Recognition of a Zinc Ribbon Protein by a Helical Minibinder

The starting design was a 64-residue minibinder that laid two helices against a C4-type zinc ribbon domain-containing protein from a Verrucomicrobiota bacterium. Every structure and binding outcome described here was predicted by computer, and none was measured.

Target sequence: MKGILEKLLELQLLEFGGHGDQTSQSQAAALRAIIPPPVLVHYDRFRARGKKGVAVVRNQACGGCHMSVPIGLVSAVMRGEEIQLCENCGRYLCLPPPAEGQAAPAGVPPAARKANKAKALAHAV

Starting binder: SSSSSSEEEALEILIEIILFIKLMLRILRYASRDSGEDKEDIQELIRVAIDWIREKIREAAKAQ

Predicted complex (target, then binder):
Amino acid sequence: MKGILEKLLELQLLEFGGHGDQTSQSQAAALRAIIPPPVLVHYDRFRARGKKGVAVVRNQACGGCHMSVPIGLVSAVMRGEEIQLCENCGRYLCLPPPAEGQAAPAGVPPAARKANKAKALAHAV
Amino acid sequence: SSSSSSEEEALEILIEIILFIKLMLRILRYASRDSGEDKEDIQELIRVAIDWIREKIREAAKAQ
């Protein structure tokens, strides 16, 4: 089961990314060849309806249906040892990717620490 | 007693099969709730899962 969830997410990015070129199609086919077929069957049920079959868990909520995810299920997703499903919509659950792309890590001035977050961090000093 | 890497490889494949079965049970539980008429869909998922498991068992046997 190693890396299957990561391969699913990669496949989803290719298939929903609007890249219809031959390179993207070849990469998607290669991923489909190595993902267990029953896993693809469930993913493709969503895809047939134009929906993503993999959802990011954020703030204890499913990124797909926005329903609450029990804290024990969030913990299981964070451990990453087994693939978990949303109990409400059935999507595969993954963690958010590392924070990137918004220039937030390098471009955020020190004084622009959010006031609400600054409260939490400042009291630790 | 565990021997060299051959027994460890076969054990790893068996563990993978167990984890896969657990995942399939999660999917089947959800699919059963989602539609009351998906008998053929559930049977297809089971067939595809069994075929995959058979292939993994053959792989484990080759590692021996």
């Amino acid at each position: 089961m190693k890396g299957i969830l990561e391969k699913l997410l990669e496949l989803q990015l290719l298939e929903f990314g609007g890249h219809g070129d031959q390179t993207s199609q070849s990469q998607a086919a290669a991923l489909r060849a190595i993902i267990p077929p029953p896993v693809l069957v469930h993913y493709d049920r969503f895809r047939a309806r134009g929906k993503k079959g993999v959802a990011v868990v954020r703030n204890q909520a499913c990124g797909g249906c926005h329903m609450s995810v029990p804290i024990g299920l969030v913990s299981a997703v964070m451990r990453g040892e087994e693939i978990q499903l949303c109990e409400n919509c059935g999507r595969y659950l993954c963690l958010p990717p590392p924070a990137e792309g918004q220039a937030a890590p390098a471009g955020v001035p020190p004084a622009a620490r959010k006031a609400n977050k600054a409260k939490a961090l400042a009291h630790a000093v | 007693s565990s021997s060299s890497s051959s027994e460890e490889e076969a054990l790893e494949i068996l563990i993978e099969i167990i984890l896969f079965i657990k995942l399939m049970l999660r999917i089947l539980r959800y699919a059963s709730r989602d539609s009351g008429e998906d008998k053929e869909d559930i049977q297809e998922l089971i067939r595809v899962a069994i075929d995959w498991i058979r292939e993994k068992i053959r792989e484990a046997a080759k590692a021996q």

The binder's first helix supplied most of the contacts. Its E16, F20 and M24 lay near the target's M1 and the prolines P36 and P38, while L19, K22, L23, R26, I27, Y30 and R33 ran along the target's stretch from E82 to Y92, with I27 also reaching target H42. From the second helix, L45, V48, A49 and W52 gathered around target P38 and its neighbors. Each round edited the best design so far, called the incumbent.

1. The edit M24L replaced a methionine in the binder's first helix that rested against target P38. The binder was predicted to end up binding about as well as before, and the incumbent stayed. The leucine found no steady partner on the target, which suggested that the methionine's contact with the proline contributed little.

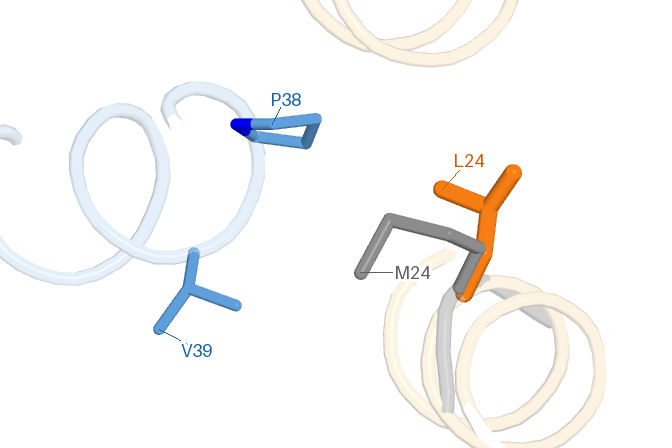
The M24L site beside target P38 and V39, with the old side chain in gray, the new one in orange and target residues in blue. Dashes in these pictures mark polar contacts in a single prediction; the description keeps to bonds found in a majority of the models.

2. The edit I27S altered a first-helix isoleucine that packed against target H42, L85 and Y92. In the model it disfavored binding, and it was dropped. Serine kept only the H42 contact, and the packing of several other binder residues shifted. A small polar side chain probably could not replace the nonpolar bulk that had reached the leucine and tyrosine.

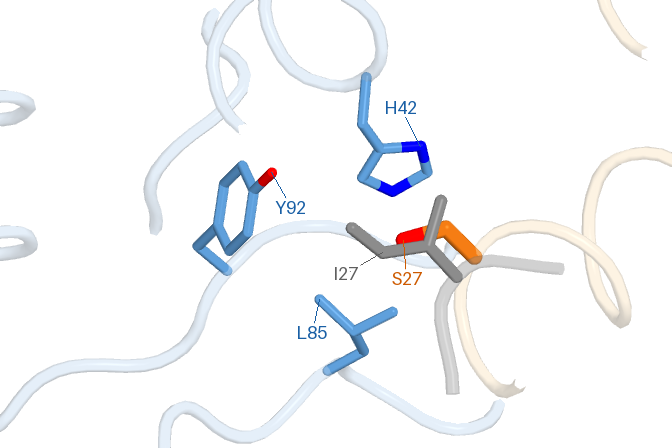
The I27S site with target H42, L85 and Y92.

3. The edits M24E and Y30M were made together in the first helix. Binder M24 had touched target P38, and Y30 had lain against target C89 and G90, with a hydrogen bond to the C89 backbone. The pair was predicted to leave binding essentially unchanged and was not kept. The glutamate only grazed P38, while the new methionine gave up the hydrogen bond and settled against target L85, E87 and G90. That packing may have made up for the lost bond, although the two edits could also have offset each other.

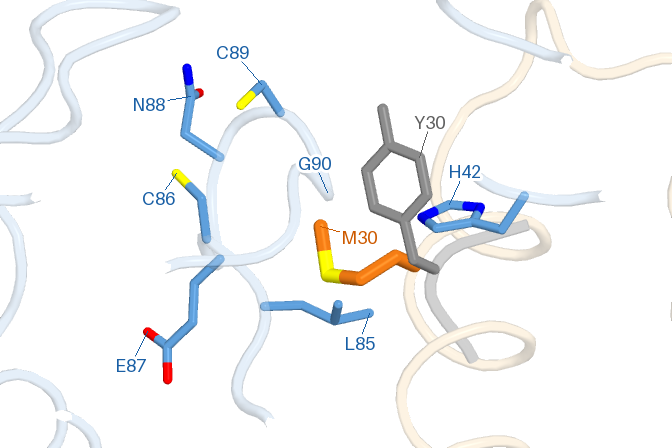
The Y30M site with target H42 and the stretch from L85 to G90.

4. This round combined R33F and A49G. Binder R33, late in the first helix, had donated a hydrogen bond to the backbone of target E87, and A49, in the second helix, had sat against target P38. In the prediction, the variant engaged the target less strongly than the incumbent did, and it was discarded. Phenylalanine made no lasting contact, and glycine scarcely reached the proline. The lost hydrogen bond, the missing methyl group or glycine's tendency to loosen a helix could each have contributed.

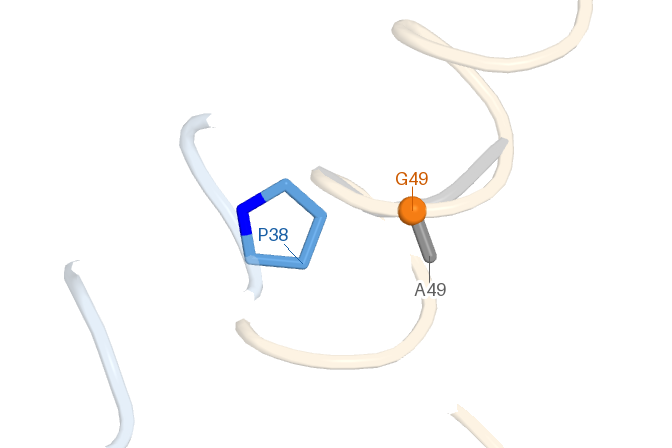
The A49G site with target P38.

5. The edits L19F and K22F changed two first-helix residues that packed against target E82, the lysine also forming a salt bridge with it. The modelled binder ended up binding worse, so the incumbent remained. F19 still leaned on E82, but F22 had no stable contact with the target. Loss of the charge pair was a plausible cause, though this round could not separate the two edits.

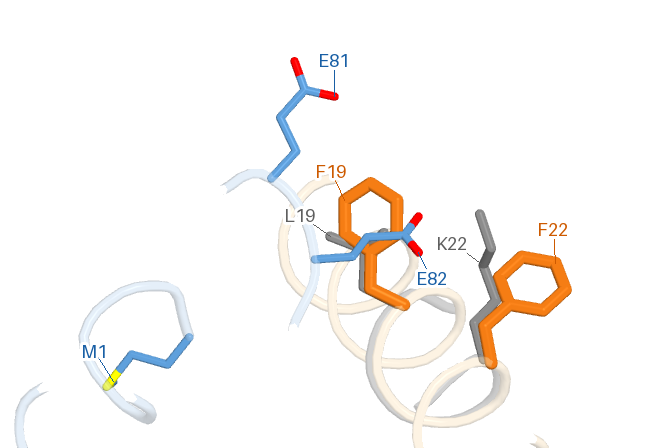
The L19F and K22F sites with target M1, E81 and E82.

6. The edit L19H placed histidine where the binder's leucine had packed against target E82. Its predicted influence on binding was neutral, and it was not adopted. Histidine kept the packing and added a hydrogen bond to E82, while binder E16 lost its bond to the backbone of target M1. The position evidently accepted a polar ring, with the gain and loss perhaps cancelling.

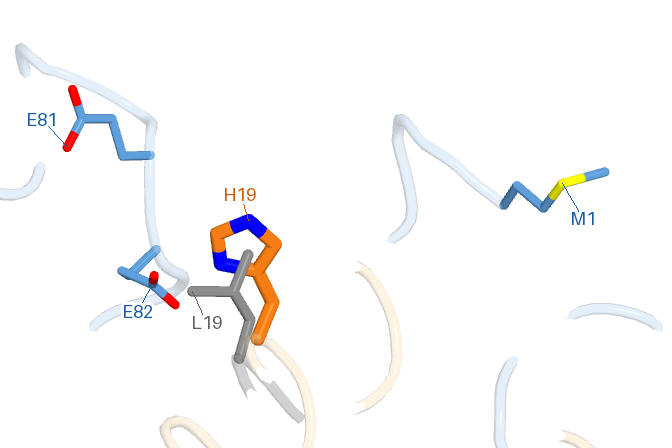
The L19H site with target M1, E81 and E82.

7. The edit K22I replaced only the binder lysine that packed against target E82 and paired with its charge. It was predicted to weaken binding and was set aside. Isoleucine hardly reached the glutamate, and binder R26 lost its contact with target L85. A short, branched hydrocarbon offered neither the reach nor the charge that this acidic partner appeared to favor.

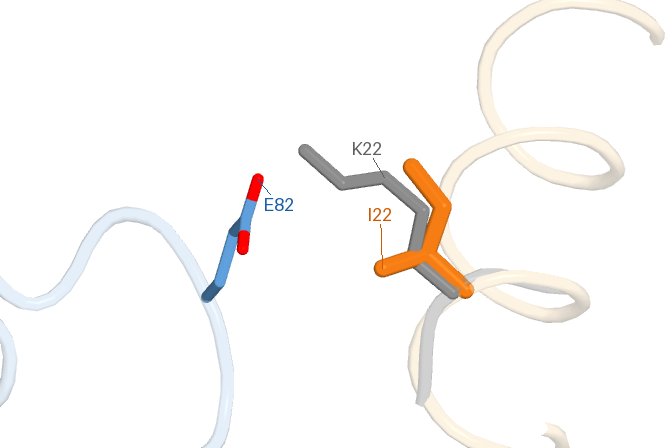
The K22I site with target E82.

8. The edit A49S added a hydroxyl group to the second-helix alanine that sat against target P38. The variant was computed to engage the target about as strongly as the incumbent, which stayed in place. Serine preserved the proline contact, so a small side chain seemed sufficient here even when polar.

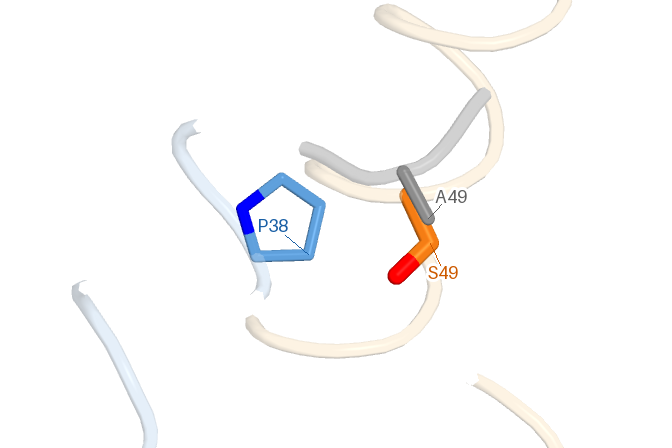
The A49S site with target P38.

9. The edit K22M put a long, flexible, uncharged side chain in place of the lysine that bridged to target E82. Predicted binding ended up worse, and the edit was dropped. Methionine still packed against E82 but could not form the salt bridge. With the shape roughly preserved, the comparison pointed to positive charge as the useful property at binder position 22.

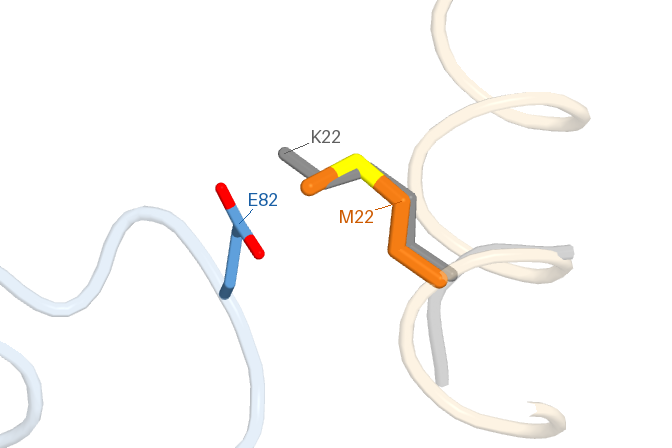
The K22M site with target E82.

10. The edits K22R and S35G were made together. The lysine had packed and formed a salt bridge with target E82, whereas S35, in the loop between the binder's helices, had no steady target contact. The pair favored binding in the model, and both edits passed into a new incumbent. Arginine kept both interactions with E82, glycine stayed clear of the target, and binder R26 lost its contact with target L85. These contacts did not explain the gain. Arginine's broad charged group may have suited the carboxylate, or glycine may have eased the turn, but neither edit was tested alone.

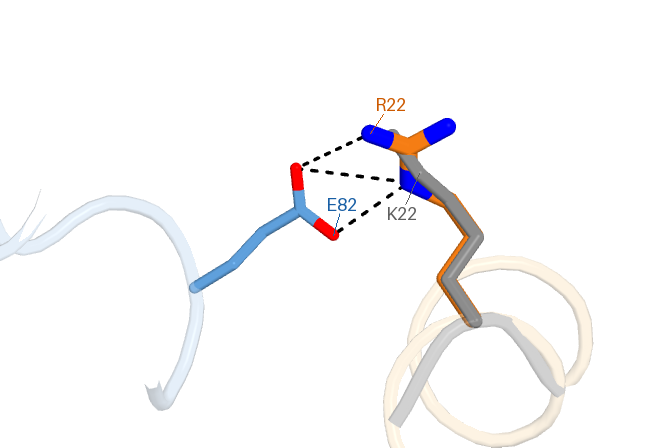
The K22R site with target E82.

11. The edit D34K reversed the charge of a residue at the end of the binder's first helix that had no regular partner on the target. It was predicted to leave binding much as it was and was not retained. Lysine merely brushed target E87 and N88, and binder Y30 lost a contact it had made in the incumbent with target H42. A positive charge near a glutamate apparently offered little without a steady pairing.

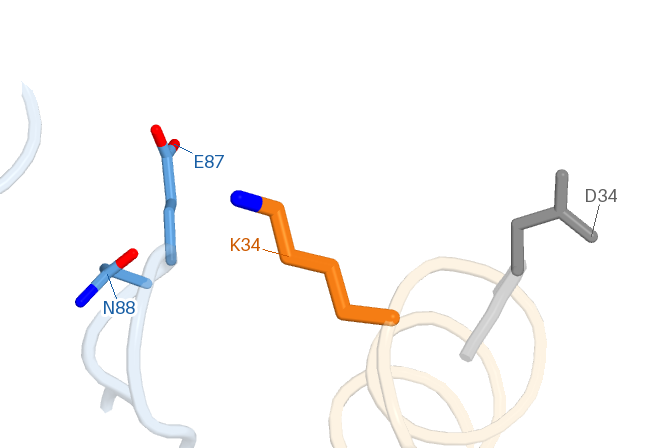
The D34K site with target E87 and N88, with the old binder laid onto the new pose.

12. The edit Y30T shortened the binder tyrosine that, in the incumbent, lay against target H42, C89 and G90 and hydrogen-bonded to the C89 backbone. The variant was expected to engage the target less strongly than the incumbent and was discarded. Threonine retained only G90. Since methionine had been tolerated in round 3, albeit alongside another edit, the likelier problem was lost reach and packing surface rather than the hydrogen bond alone.

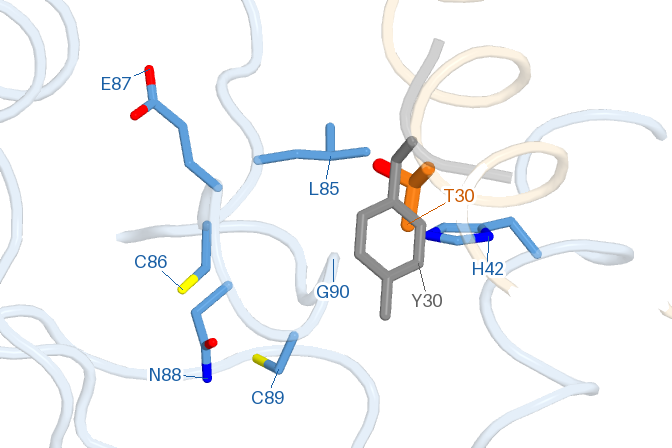
The Y30T site with target H42 and the stretch from L85 to G90.

13. This round joined L23G and R26E in the first helix. Binder L23 had packed against target M1 and I83. R26 had packed and formed a salt bridge with target E82, and had hydrogen-bonded to Q84 and the backbone of I83. The binder was predicted to bind far worse, and the incumbent stood. G23 only skimmed I83, E26 only skimmed L85, and binder R22 and Y30 each lost a packing contact. Removing nonpolar bulk while putting a negative charge near E82 probably undermined the center of the interface, though the share of each edit was unknown.

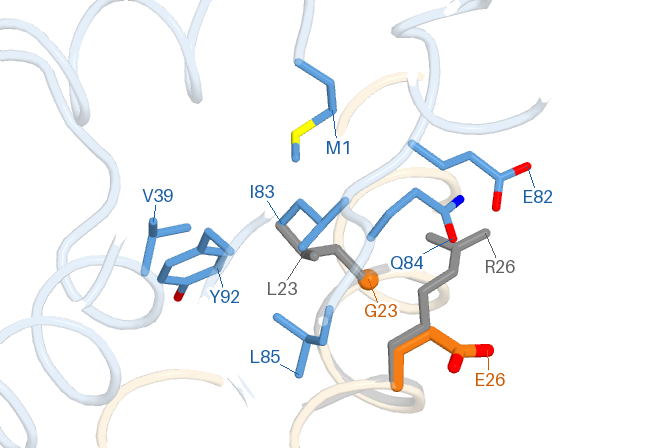
The R26E and L23G sites with target M1, V39, E82 to L85, and Y92.

14. The edits F20Y and E37K changed a first-helix phenylalanine that touched target M1, P36 and P38 and a loop glutamate that lay against target R45. Together they disfavored binding in the prediction, and neither was kept. Tyrosine held M1 and P36 but lost P38, and lysine made no steady contact. The hydroxyl may have fitted this nonpolar patch poorly, or the lysine may have been repelled by the target's arginine, or both.

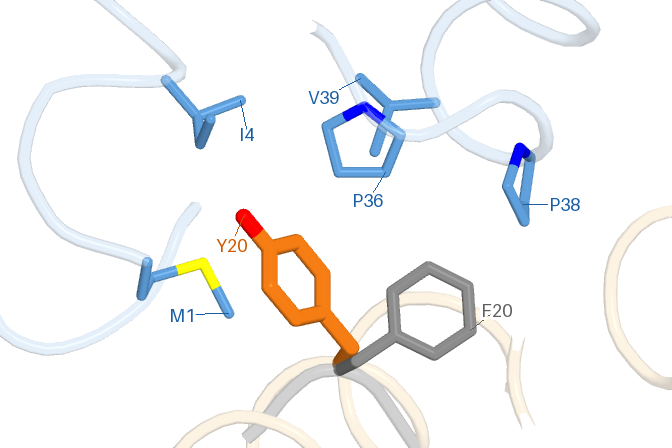
The F20Y site with target M1, I4, P36, P38 and V39.

15. The edit R26L replaced the binder arginine that linked target E82, Q84 and the I83 backbone. It was predicted to weaken binding and was dropped. Leucine packed against target L85 but made none of the polar interactions. The nonpolar contact was apparently a poor exchange for a salt bridge and hydrogen bonds.

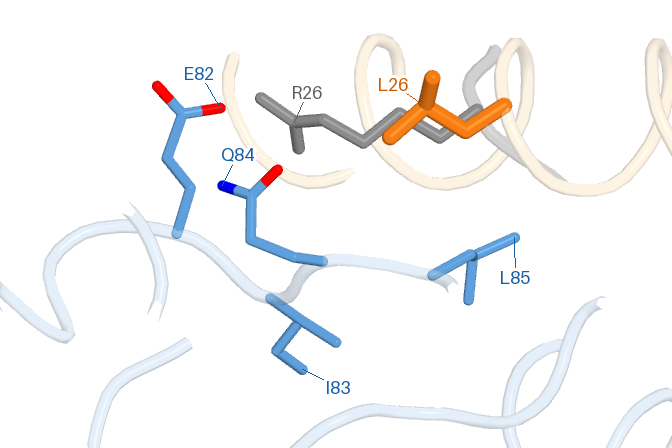
The R26L site with target E82, I83, Q84 and L85.

16. The edits S2N and R26K changed a serine near the binder's N terminus, which had no steady target contact, and the same arginine that linked target E82, I83 and Q84. The modelled variant engaged the target about as strongly as the incumbent, which was retained. Asparagine likewise stayed off the target. Lysine preserved the salt bridge and the hydrogen bonds, and packed against L85 in place of E82. A long, positively charged hydrogen-bond donor seemed to be what position 26 needed.

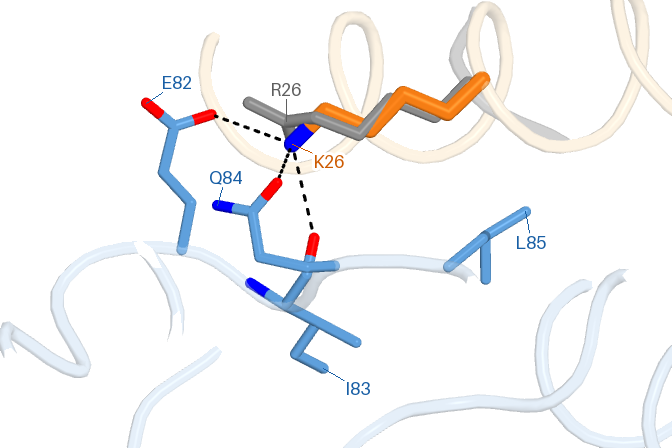
The R26K site with target E82, I83, Q84 and L85.

17. The edit F20M replaced the binder phenylalanine that rested on target M1, P36 and P38. The binder was predicted to end up binding better, and this variant became the incumbent. Methionine left M1, kept both prolines and reached target V39, while binder L23 gained a contact with target Y92. The flexible nonpolar chain probably followed this surface more closely than a rigid ring could.

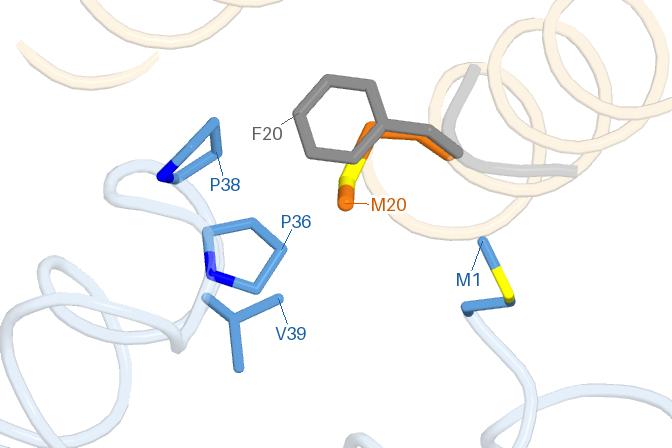
The F20M site with target M1, P36, P38 and V39.

The best design overall carried F20M, K22R and S35G. Its predicted binding was far better than that of the starting design, and its interface was modelled with confidence.

Final binder: SSSSSSEEEALEILIEIILMIRLMLRILRYASRDGGEDKEDIQELIRVAIDWIREKIREAAKAQ

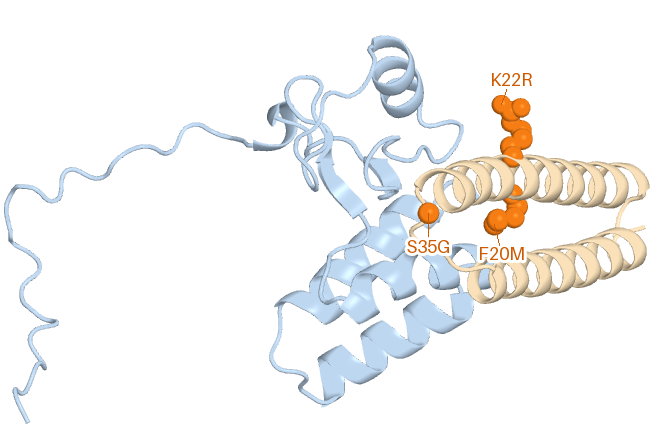
The whole final complex, with the target in pale blue, the binder in pale orange and the side chains that differ from the start as orange spheres.

Against this target, the predictions favored positive charges beside a broad nonpolar contact. Binder positions 22 and 26 called for long basic side chains directed at target E82, with position 26 also bonding to Q84 and the I83 backbone. The nonpolar contact was best served by methionine at binder position 20, against target P36, P38 and V39, and by isoleucine at 27, against target H42, L85 and Y92, with leucine at 23 beside target I83. Position 30 favored a side chain large enough to lie along the target's loop around G90. In the final model, binder L45, V48, A49 and W52 covered the region of target P38, and binder E37 and D41 formed salt bridges with target R45, although most of these residues were never varied alone.

Binder positions 19, 24, 34 and 49 tolerated some substitutions without predicted gain. The predictions argued against uncharged residues at 22 or 26 and against small polar ones at 27 or 30. Glycine at 23 combined with an acid at 26 was the change they disfavored most.